Designing a minibinder against a Deinococcus DUF4262 protein

The target is a DUF4262 domain-containing protein from Deinococcus.

Target sequence: MAPPLHPSLQKVLANVEQFGWHVVMVPADAEGPGFAYTIGLTATYGHPELLIFGLPLPTMHAVLNVAGKLVRDGQRFQVGTRSDAILEGAEVLFGTIRDLYQDEYLGQAQRFSGQRRVAALQLIWPNRAGQFPGLETPVDPDIQPLLDR

Starting binder sequence: EIIVRSDNQKLSLVNRGGRMKVRLFEWGPYDLEDFPRFLKALKKAAERDPELREVFPGFDFDDPDYYFPRRRRRR

Predicted structure:
């Protein structure tokens, strides 16, 4: 009998099997803003994982689940996609996650897949005026860093 | 519209044509210390509202380790 998996990994496996994906949430701390990401969109639907920064944990969880249900229903997102299907009254933008960020932000997804490199997109949300960091406004790394740079 | 609220945290969801969307910018500052009370409020709301429950499938409201991997683990 193999030793049991770490409890968090066991829950990830159960969620991916039962619901298609799992959401990891990491609170903000002295090293950076809070963030969340999916595990299982790749295994279940052949879609990159999704990662988001800088909102309250339950809000980030809800955003990723809304996006995940769209993927489950056949929606595909890629770098450069803008979508009005996730937020009420605003679009989101999907951006590149450079490989150098894999270990820092996608560690549990790496453990789940057994691969150091995980296909993933950053879901980027706009300010109240609908403007995106790194396009219309400066990037605020204490809220929403961009992982394409 | 579904609103789940604790002292300093608020989740706002809107049903558009049978799909839930998230409404931003209708909450106060994030407060990690309030998070356990928020989870309790969310659990109660999800027990009463199937549309909200569908937003959080398989979510374990009673297992805080599920929410709080330490940042060192992601490194």
């Amino acid at each position: 009998m193999a030793p049991p998996l770490h409890p968090s990994l066991q829950k990830v496996l159960a969620n991916v099997e039962q619901f298609g994906w799992h959401v990891v949430m990491v609170p903000a701390d002295a090293e950076g803003p809070g963030f969340a990401y999916t595990i299982g969109l790749t295994a279940t639907y052949g879609h990159p994982e999704l990662l988001i920064f800088g909102l309250p944990l339950p809000t980030m969880h809800a955003v990723l689940n809304v996006a995940g249900k769209l993927v489950r229903d056949g929606q595909r997102f890629q770098v450069g996609t803008r979508s009005d299907a996730i937020l009420e009254g605003a679009e989101v933008l999907f951006g590149t996650i450079r490989d150098l960020y894999q270990d820092e932000y996608l560690g549990q997804a790496q453990r789940f897949s057994g691969q150091r490199r995980v296909a993933a997109l950053q879901l980027i949300w706009p300010n109240r005026a609908g403007q995106f960091p790194g396009l219309e406004t400066p990037v605020d790394p204490d809220i929403q860093p961009l992982l394409d740079r | 519209e579904i609103i789940v609220r604790s002292d300093n945290q608020k989740l706002s969801l809107v049903n558009r044509g049978g799909r839930m969307k998230v409404r931003l910018f209708e909450w106060g500052p994030y407060d990690l210390e309030d998070f356990p009370r928020f989870l309790k409020a969310l659990k109660k709301a999800a027990e009463r509202d199937p549309e909200l429950r569908e937003v959080f499938p398989g979510f374990d409201f009673d297992d805080p380790d599920y929410y709080f991997p330490r940042r060192r683990r992601r490194r």

Nothing here was measured: all structures and effects on binding are a model's predictions.

Q: What happens with Pro57→Gln, in a binder loop?

A: The modelled interaction gets stronger. Proline touches the target's Phe19. Glutamine keeps that contact, reaches target Trp21 and makes a backbone hydrogen bond to target Asn65. A longer, polar residue without proline's backbone constraint probably suits this aromatic and polar patch. The edit is kept.

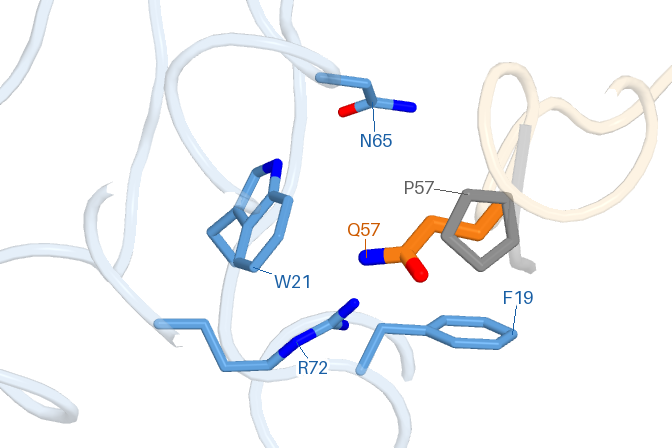
Pro57→Gln near Phe19, Trp21 and Asn65, with the old side chain gray, the new one orange and target residues blue. The close-ups each come from a single predicted structure, whose polar contacts are dashed; the discussion ignores those that don't recur across predictions.

Q: How do the loop edits Trp27→Glu and Tyr30→Asp fare together?

A: They are predicted to be tolerated, with no gain, and are not kept. Tryptophan lies against the target's Leu55 and Pro56, and tyrosine against its Leu57. Glutamate finds no steady partner, and aspartate only grazes Pro56. These aromatic contacts appear dispensable.

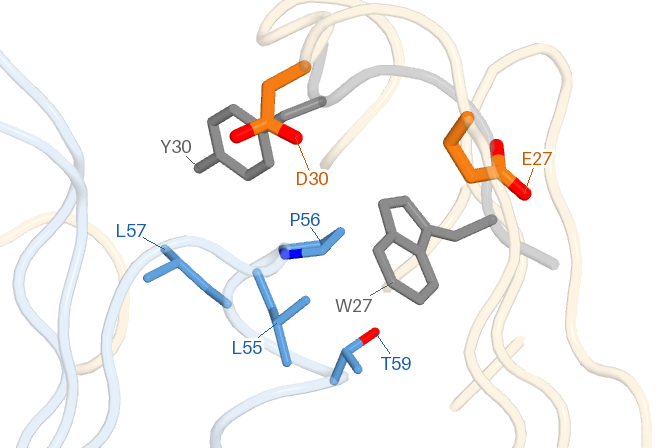
Trp27→Glu and Tyr30→Asp beside target Leu55, Pro56 and Leu57.

Q: What about Tyr66→Phe with Arg74→Phe, in the binder's tail?

A: The variant comes out level in the prediction and is set aside. Tyr66 touches the target's Lys11, His22 and Met25, whereas phenylalanine has no lasting contact. Position 74 only skims the target either way. The contacts Tyr66 makes seem to count for little.

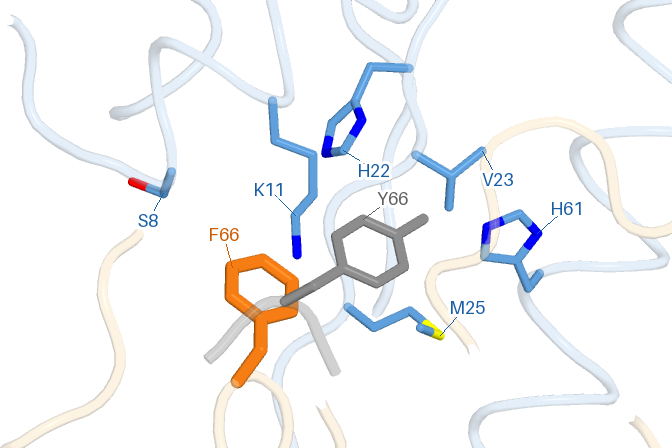
Tyr66→Phe near target Lys11, His22 and Met25.

Q: What follows from Pro36→Arg in the first helix and Phe68→Leu in the tail?

A: The pair is predicted to be advantageous, and both are carried forward. Position 36 has no steady target contact before or after, and Leu68 merely brushes the target's Pro27. Elsewhere, binder Arg23 gains a salt bridge to target Glu88, while binder Leu24 loses target Trp125. Contacts at the edited sites do not explain the gain.

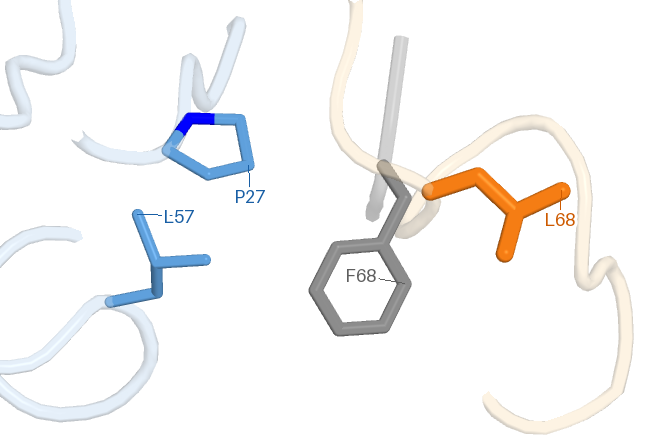
Phe68→Leu near target Pro27 and Leu57.

Q: How does the binder respond to Trp27→Ile with Leu32→Pro, at the start of the first helix?

A: It comes out ahead in the prediction and becomes the best design so far. Isoleucine keeps the target's Pro56 but gives up its Leu55, and position 32 stays out of steady contact. The binder shifts: its Leu24 regains target Trp125, and its Phe59 meets target Pro58. That new fit may be the benefit, though neither edit can be credited alone.

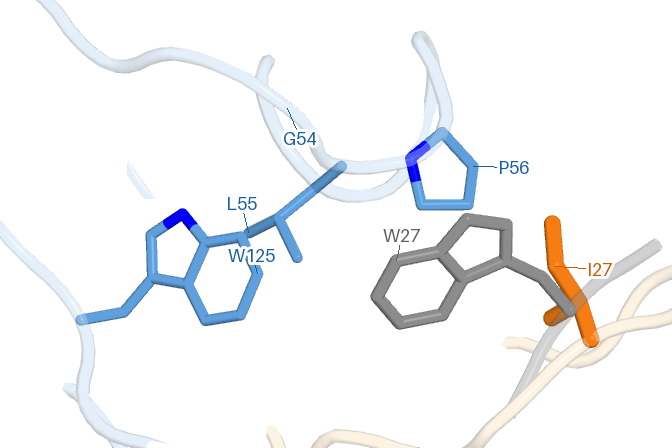
Trp27→Ile beside target Leu55, Pro56 and Trp125.

Q: What do Arg23→Met and Leu24→Glu do in the binder's third strand?

A: They are predicted to be severely damaging and are dropped. Arg23 pairs with the target's Glu88, and Leu24 nestles among its Leu55, Leu87 and Trp125. The variant cannot be placed reliably on the target. Losing a salt bridge and putting a charge into a hydrophobic patch are both plausible causes.

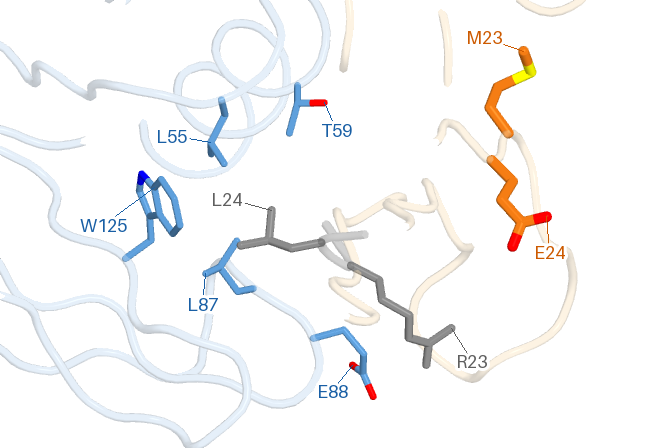
Arg23→Met and Leu24→Glu laid onto the earlier pose, with target Leu55, Leu87, Glu88 and Trp125.

Q: What does Leu39→Asn do in the first helix?

A: The modelled interaction gets weaker, so leucine stays. It touches the target's Pro58 only lightly, and asparagine makes no steady contact. The binder moves, and its Phe59 also loses Pro58. A hydrophobic residue here may support the surrounding fit.

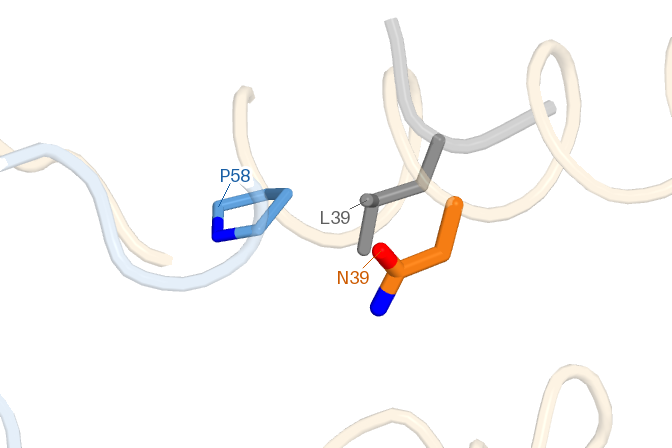
Leu39→Asn near target Pro58.

Q: How does Val22→Trp fare in the third strand?

A: It comes out far behind in the prediction and is discarded. Valine sits against the target's Ala62 and Val63, with backbone hydrogen bonds to its Ile86 and Glu88. Tryptophan retains these and adds target Thr59, but binder Leu24 loses target Trp125 and binder Ile27 loses target Pro56. The ring is probably too bulky for this site.

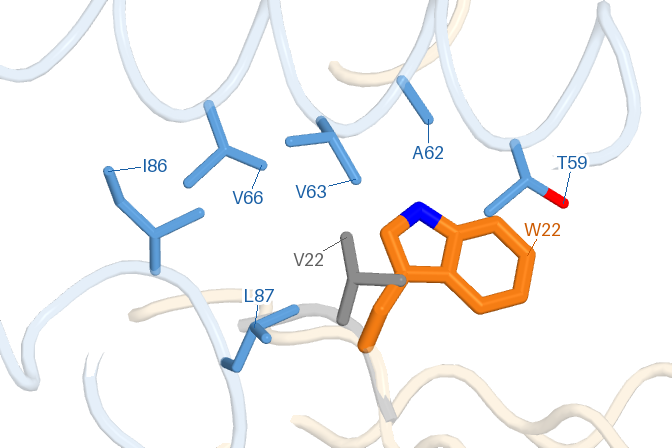
Val22→Trp among target Thr59, Ala62, Val63 and Ile86.

Q: What comes of the loop edits Ile27→Val and Arg74→Leu?

A: They are predicted to be harmless but bring no gain, and neither is kept. Valine touches the target's Pro56 just as isoleucine does. Leucine removes a positive charge near the target's Arg111 but makes only glancing contacts, so that repulsion seems minor.

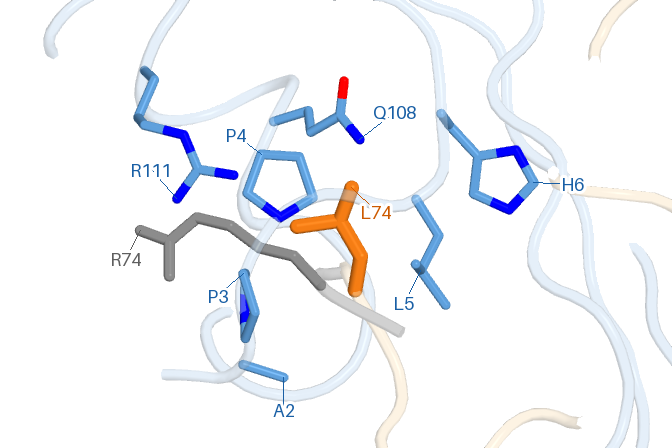
Arg74→Leu near target His6, Gln108 and Arg111.

Q: What about Val14→Asp in the second strand, with Gln57→Glu?

A: This variant is predicted to be harmful and is left behind. Asp14 still touches the target's Glu88, now placing like charges together. Glu57 keeps target Phe19 and the backbone bond to Asn65, but loses one that Gln57 now makes to target His61. Either change could be responsible.

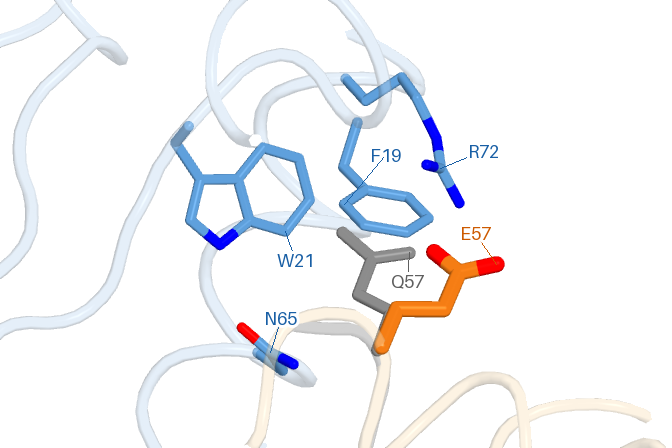
Gln57→Glu near target Phe19, Trp21 and Asn65.

Q: What is the effect of Ile27→Arg and Asp60→Trp, both in loops?

A: The modelled interaction weakens, and both are dropped. Arginine preserves the contact with the target's Pro56. Tryptophan rests against the target's Lys11 but cannot form aspartate's salt bridge, and binder Phe59 loses target Pro58. These losses may explain the result, but the edits are not separated.

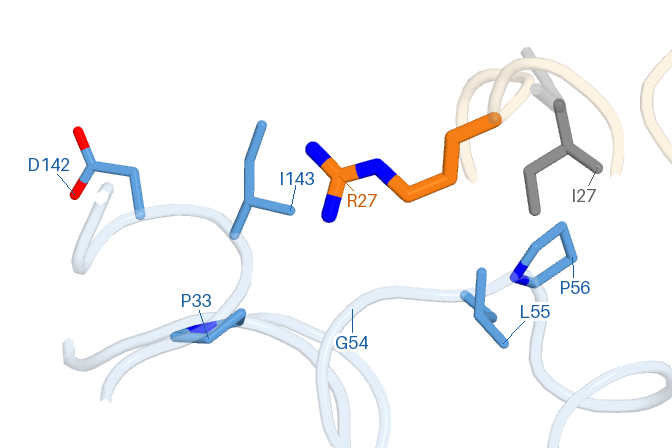
Ile27→Arg near target Leu55 and Pro56, with the old binder laid onto the new pose.

Q: How does Gly58→Phe fare, in the loop after the second helix?

A: It comes out behind in the prediction, so glycine remains. Glycine only skims the target's Asn15, Phe19 and His61. Phenylalanine presses against these and the target's Trp21, His22 and Val23, yet binder Gln57 loses its backbone bond to target Asn65. The loop may need glycine's small size or flexibility more than added contact.

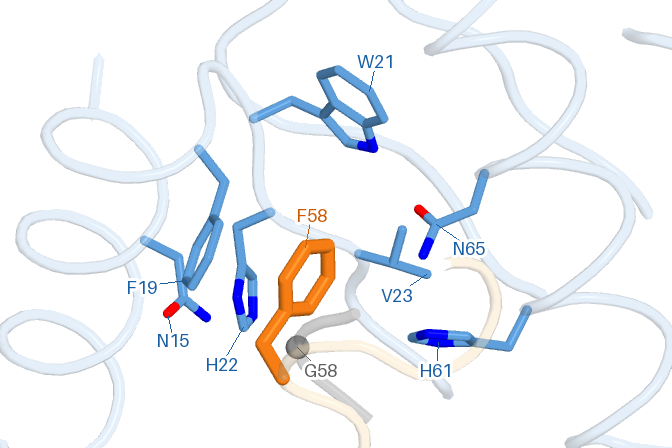
Gly58→Phe among target Asn15, Phe19, Trp21, His22, Val23 and His61.

Q: What happens with Val14→Glu and, in the tail, Arg70→Asp?

A: The pair is predicted to be tolerated, and the best design so far is unchanged. Glu14 touches the target's Glu88 as valine does, and position 70 still grazes the target's Ala28 and Asp29. An acid at 14 is thus not always costly, perhaps because glutamate's longer chain can turn its charge away.

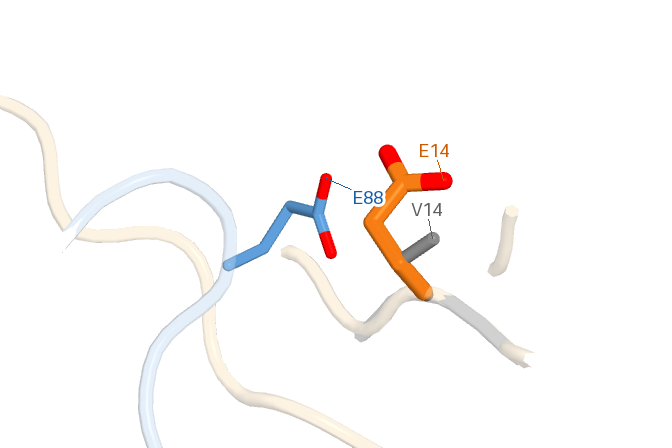
Val14→Glu beside target Glu88.

Q: What about Leu42→Met in the first helix, with Arg75→Tyr at the binder's end?

A: The prediction marks them as damaging, and neither is kept. Methionine makes fuller contact with the target's Pro58. Tyrosine loses all that arginine has, including a salt bridge to target Glu104 and backbone bonds to target Tyr37 and Gln108. The cost cannot be assigned to one edit.

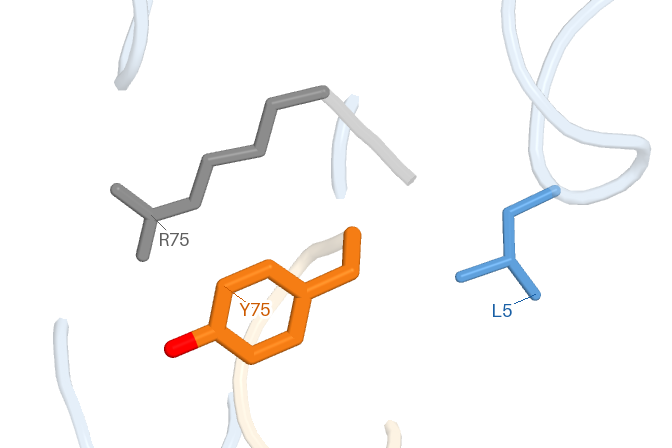
Arg75→Tyr near target Leu5, with the old binder laid onto the new pose.

Q: How do Arg72→Pro and Arg75→His fare in the tail?

A: The modelled interaction is about unchanged, and the variant is not adopted. Proline gives up a faint contact with the target's Asp29. Histidine loses the same Arg75 contacts and only brushes target Arg111. Losing those contacts is therefore unlikely to explain the previous result by itself.

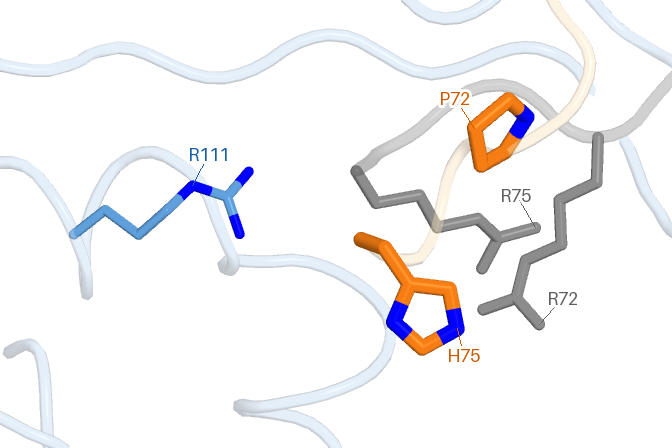
Arg72→Pro and Arg75→His with target Arg111, the old binder laid onto the new pose.

Q: What results from Leu39→Trp in the first helix and Glu54→Asp in the second?

A: They are predicted to be helpful, and both are kept. Where leucine grazes the target's Pro58, tryptophan lies against both Pro58 and Met25. Glu54 touches target Lys69 and pairs with target Arg72, whereas the shorter aspartate forms a salt bridge and a backbone hydrogen bond with Lys69. Better hydrophobic filling and charge pairing may both contribute, despite binder Asp60 losing its bridge to target Lys11.

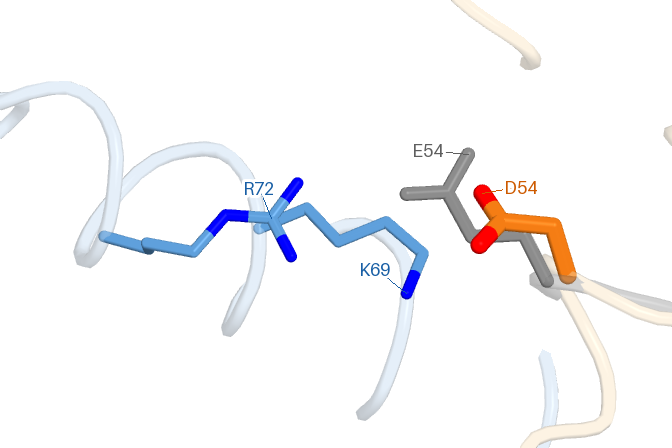
Glu54→Asp near target Lys69 and Arg72.

Q: What do Leu42→Phe and the loop edit Phe59→Leu do together?

A: The modelled interaction gets weaker, and they are dropped. Leu42 now rests on the target's Pro58, a contact phenylalanine loses. Phe59 spans the target's Met25, Pro58 and His61, but leucine reaches only His61. The binder shifts, and its Trp39 loses target Met25, suggesting that this cluster depends on side-chain shape.

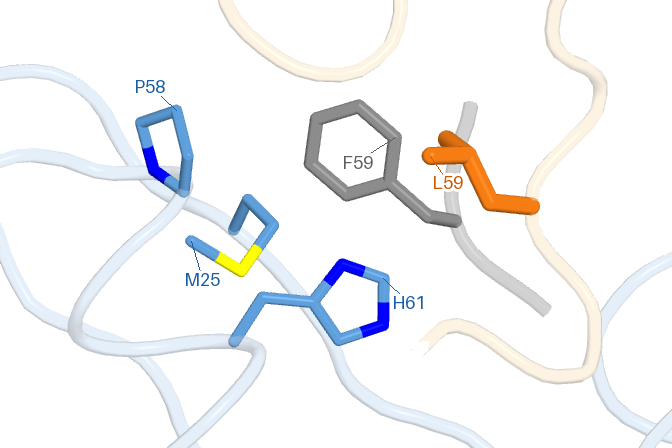
Phe59→Leu near target Met25, Pro58 and His61.

The best design overall carries Trp27→Ile, Leu32→Pro, Pro36→Arg, Leu39→Trp, Glu54→Asp, Pro57→Gln and Phe68→Leu. It comes out far ahead of the start in the prediction, with a confidently modelled interface.

Final binder sequence: EIIVRSDNQKLSLVNRGGRMKVRLFEIGPYDPEDFRRFWKALKKAAERDPELRDVFQGFDFDDPDYYLPRRRRRR

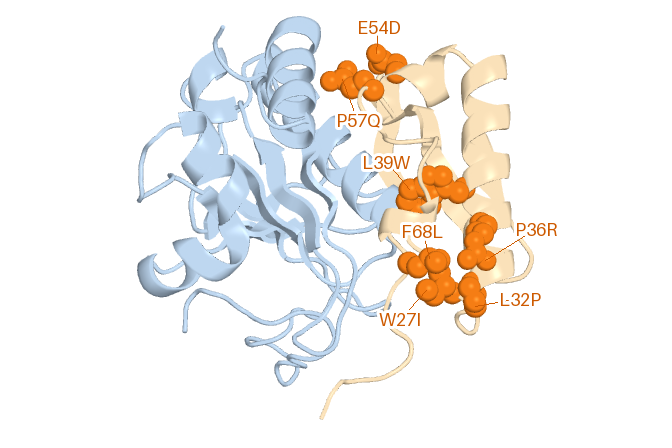
The final complex, with the target pale blue, the binder pale orange and side chains that differ from the start as orange spheres.

The predictions favor a binder strand bonded to the backbone of the target's Ile86 and Glu88. It carries a compact valine at 22, an arginine at 23 for target Glu88, and a leucine at 24 for target Leu55, Leu87 and Trp125. Around the target's Met25 and Pro58, they favor hydrophobic binder residues Trp39, Leu42 and Phe59. Binder Gln57 suits the target's Phe19 and Asn65, with a glycine beside it at 58, and binder Asp54 complements target Lys69.

The clearest things to avoid, by prediction, are bulk at binder positions 22 and 58, a small polar residue at 39, and losing Arg23 while putting a charge at 24. Position 27 and much of the tail appear more forgiving.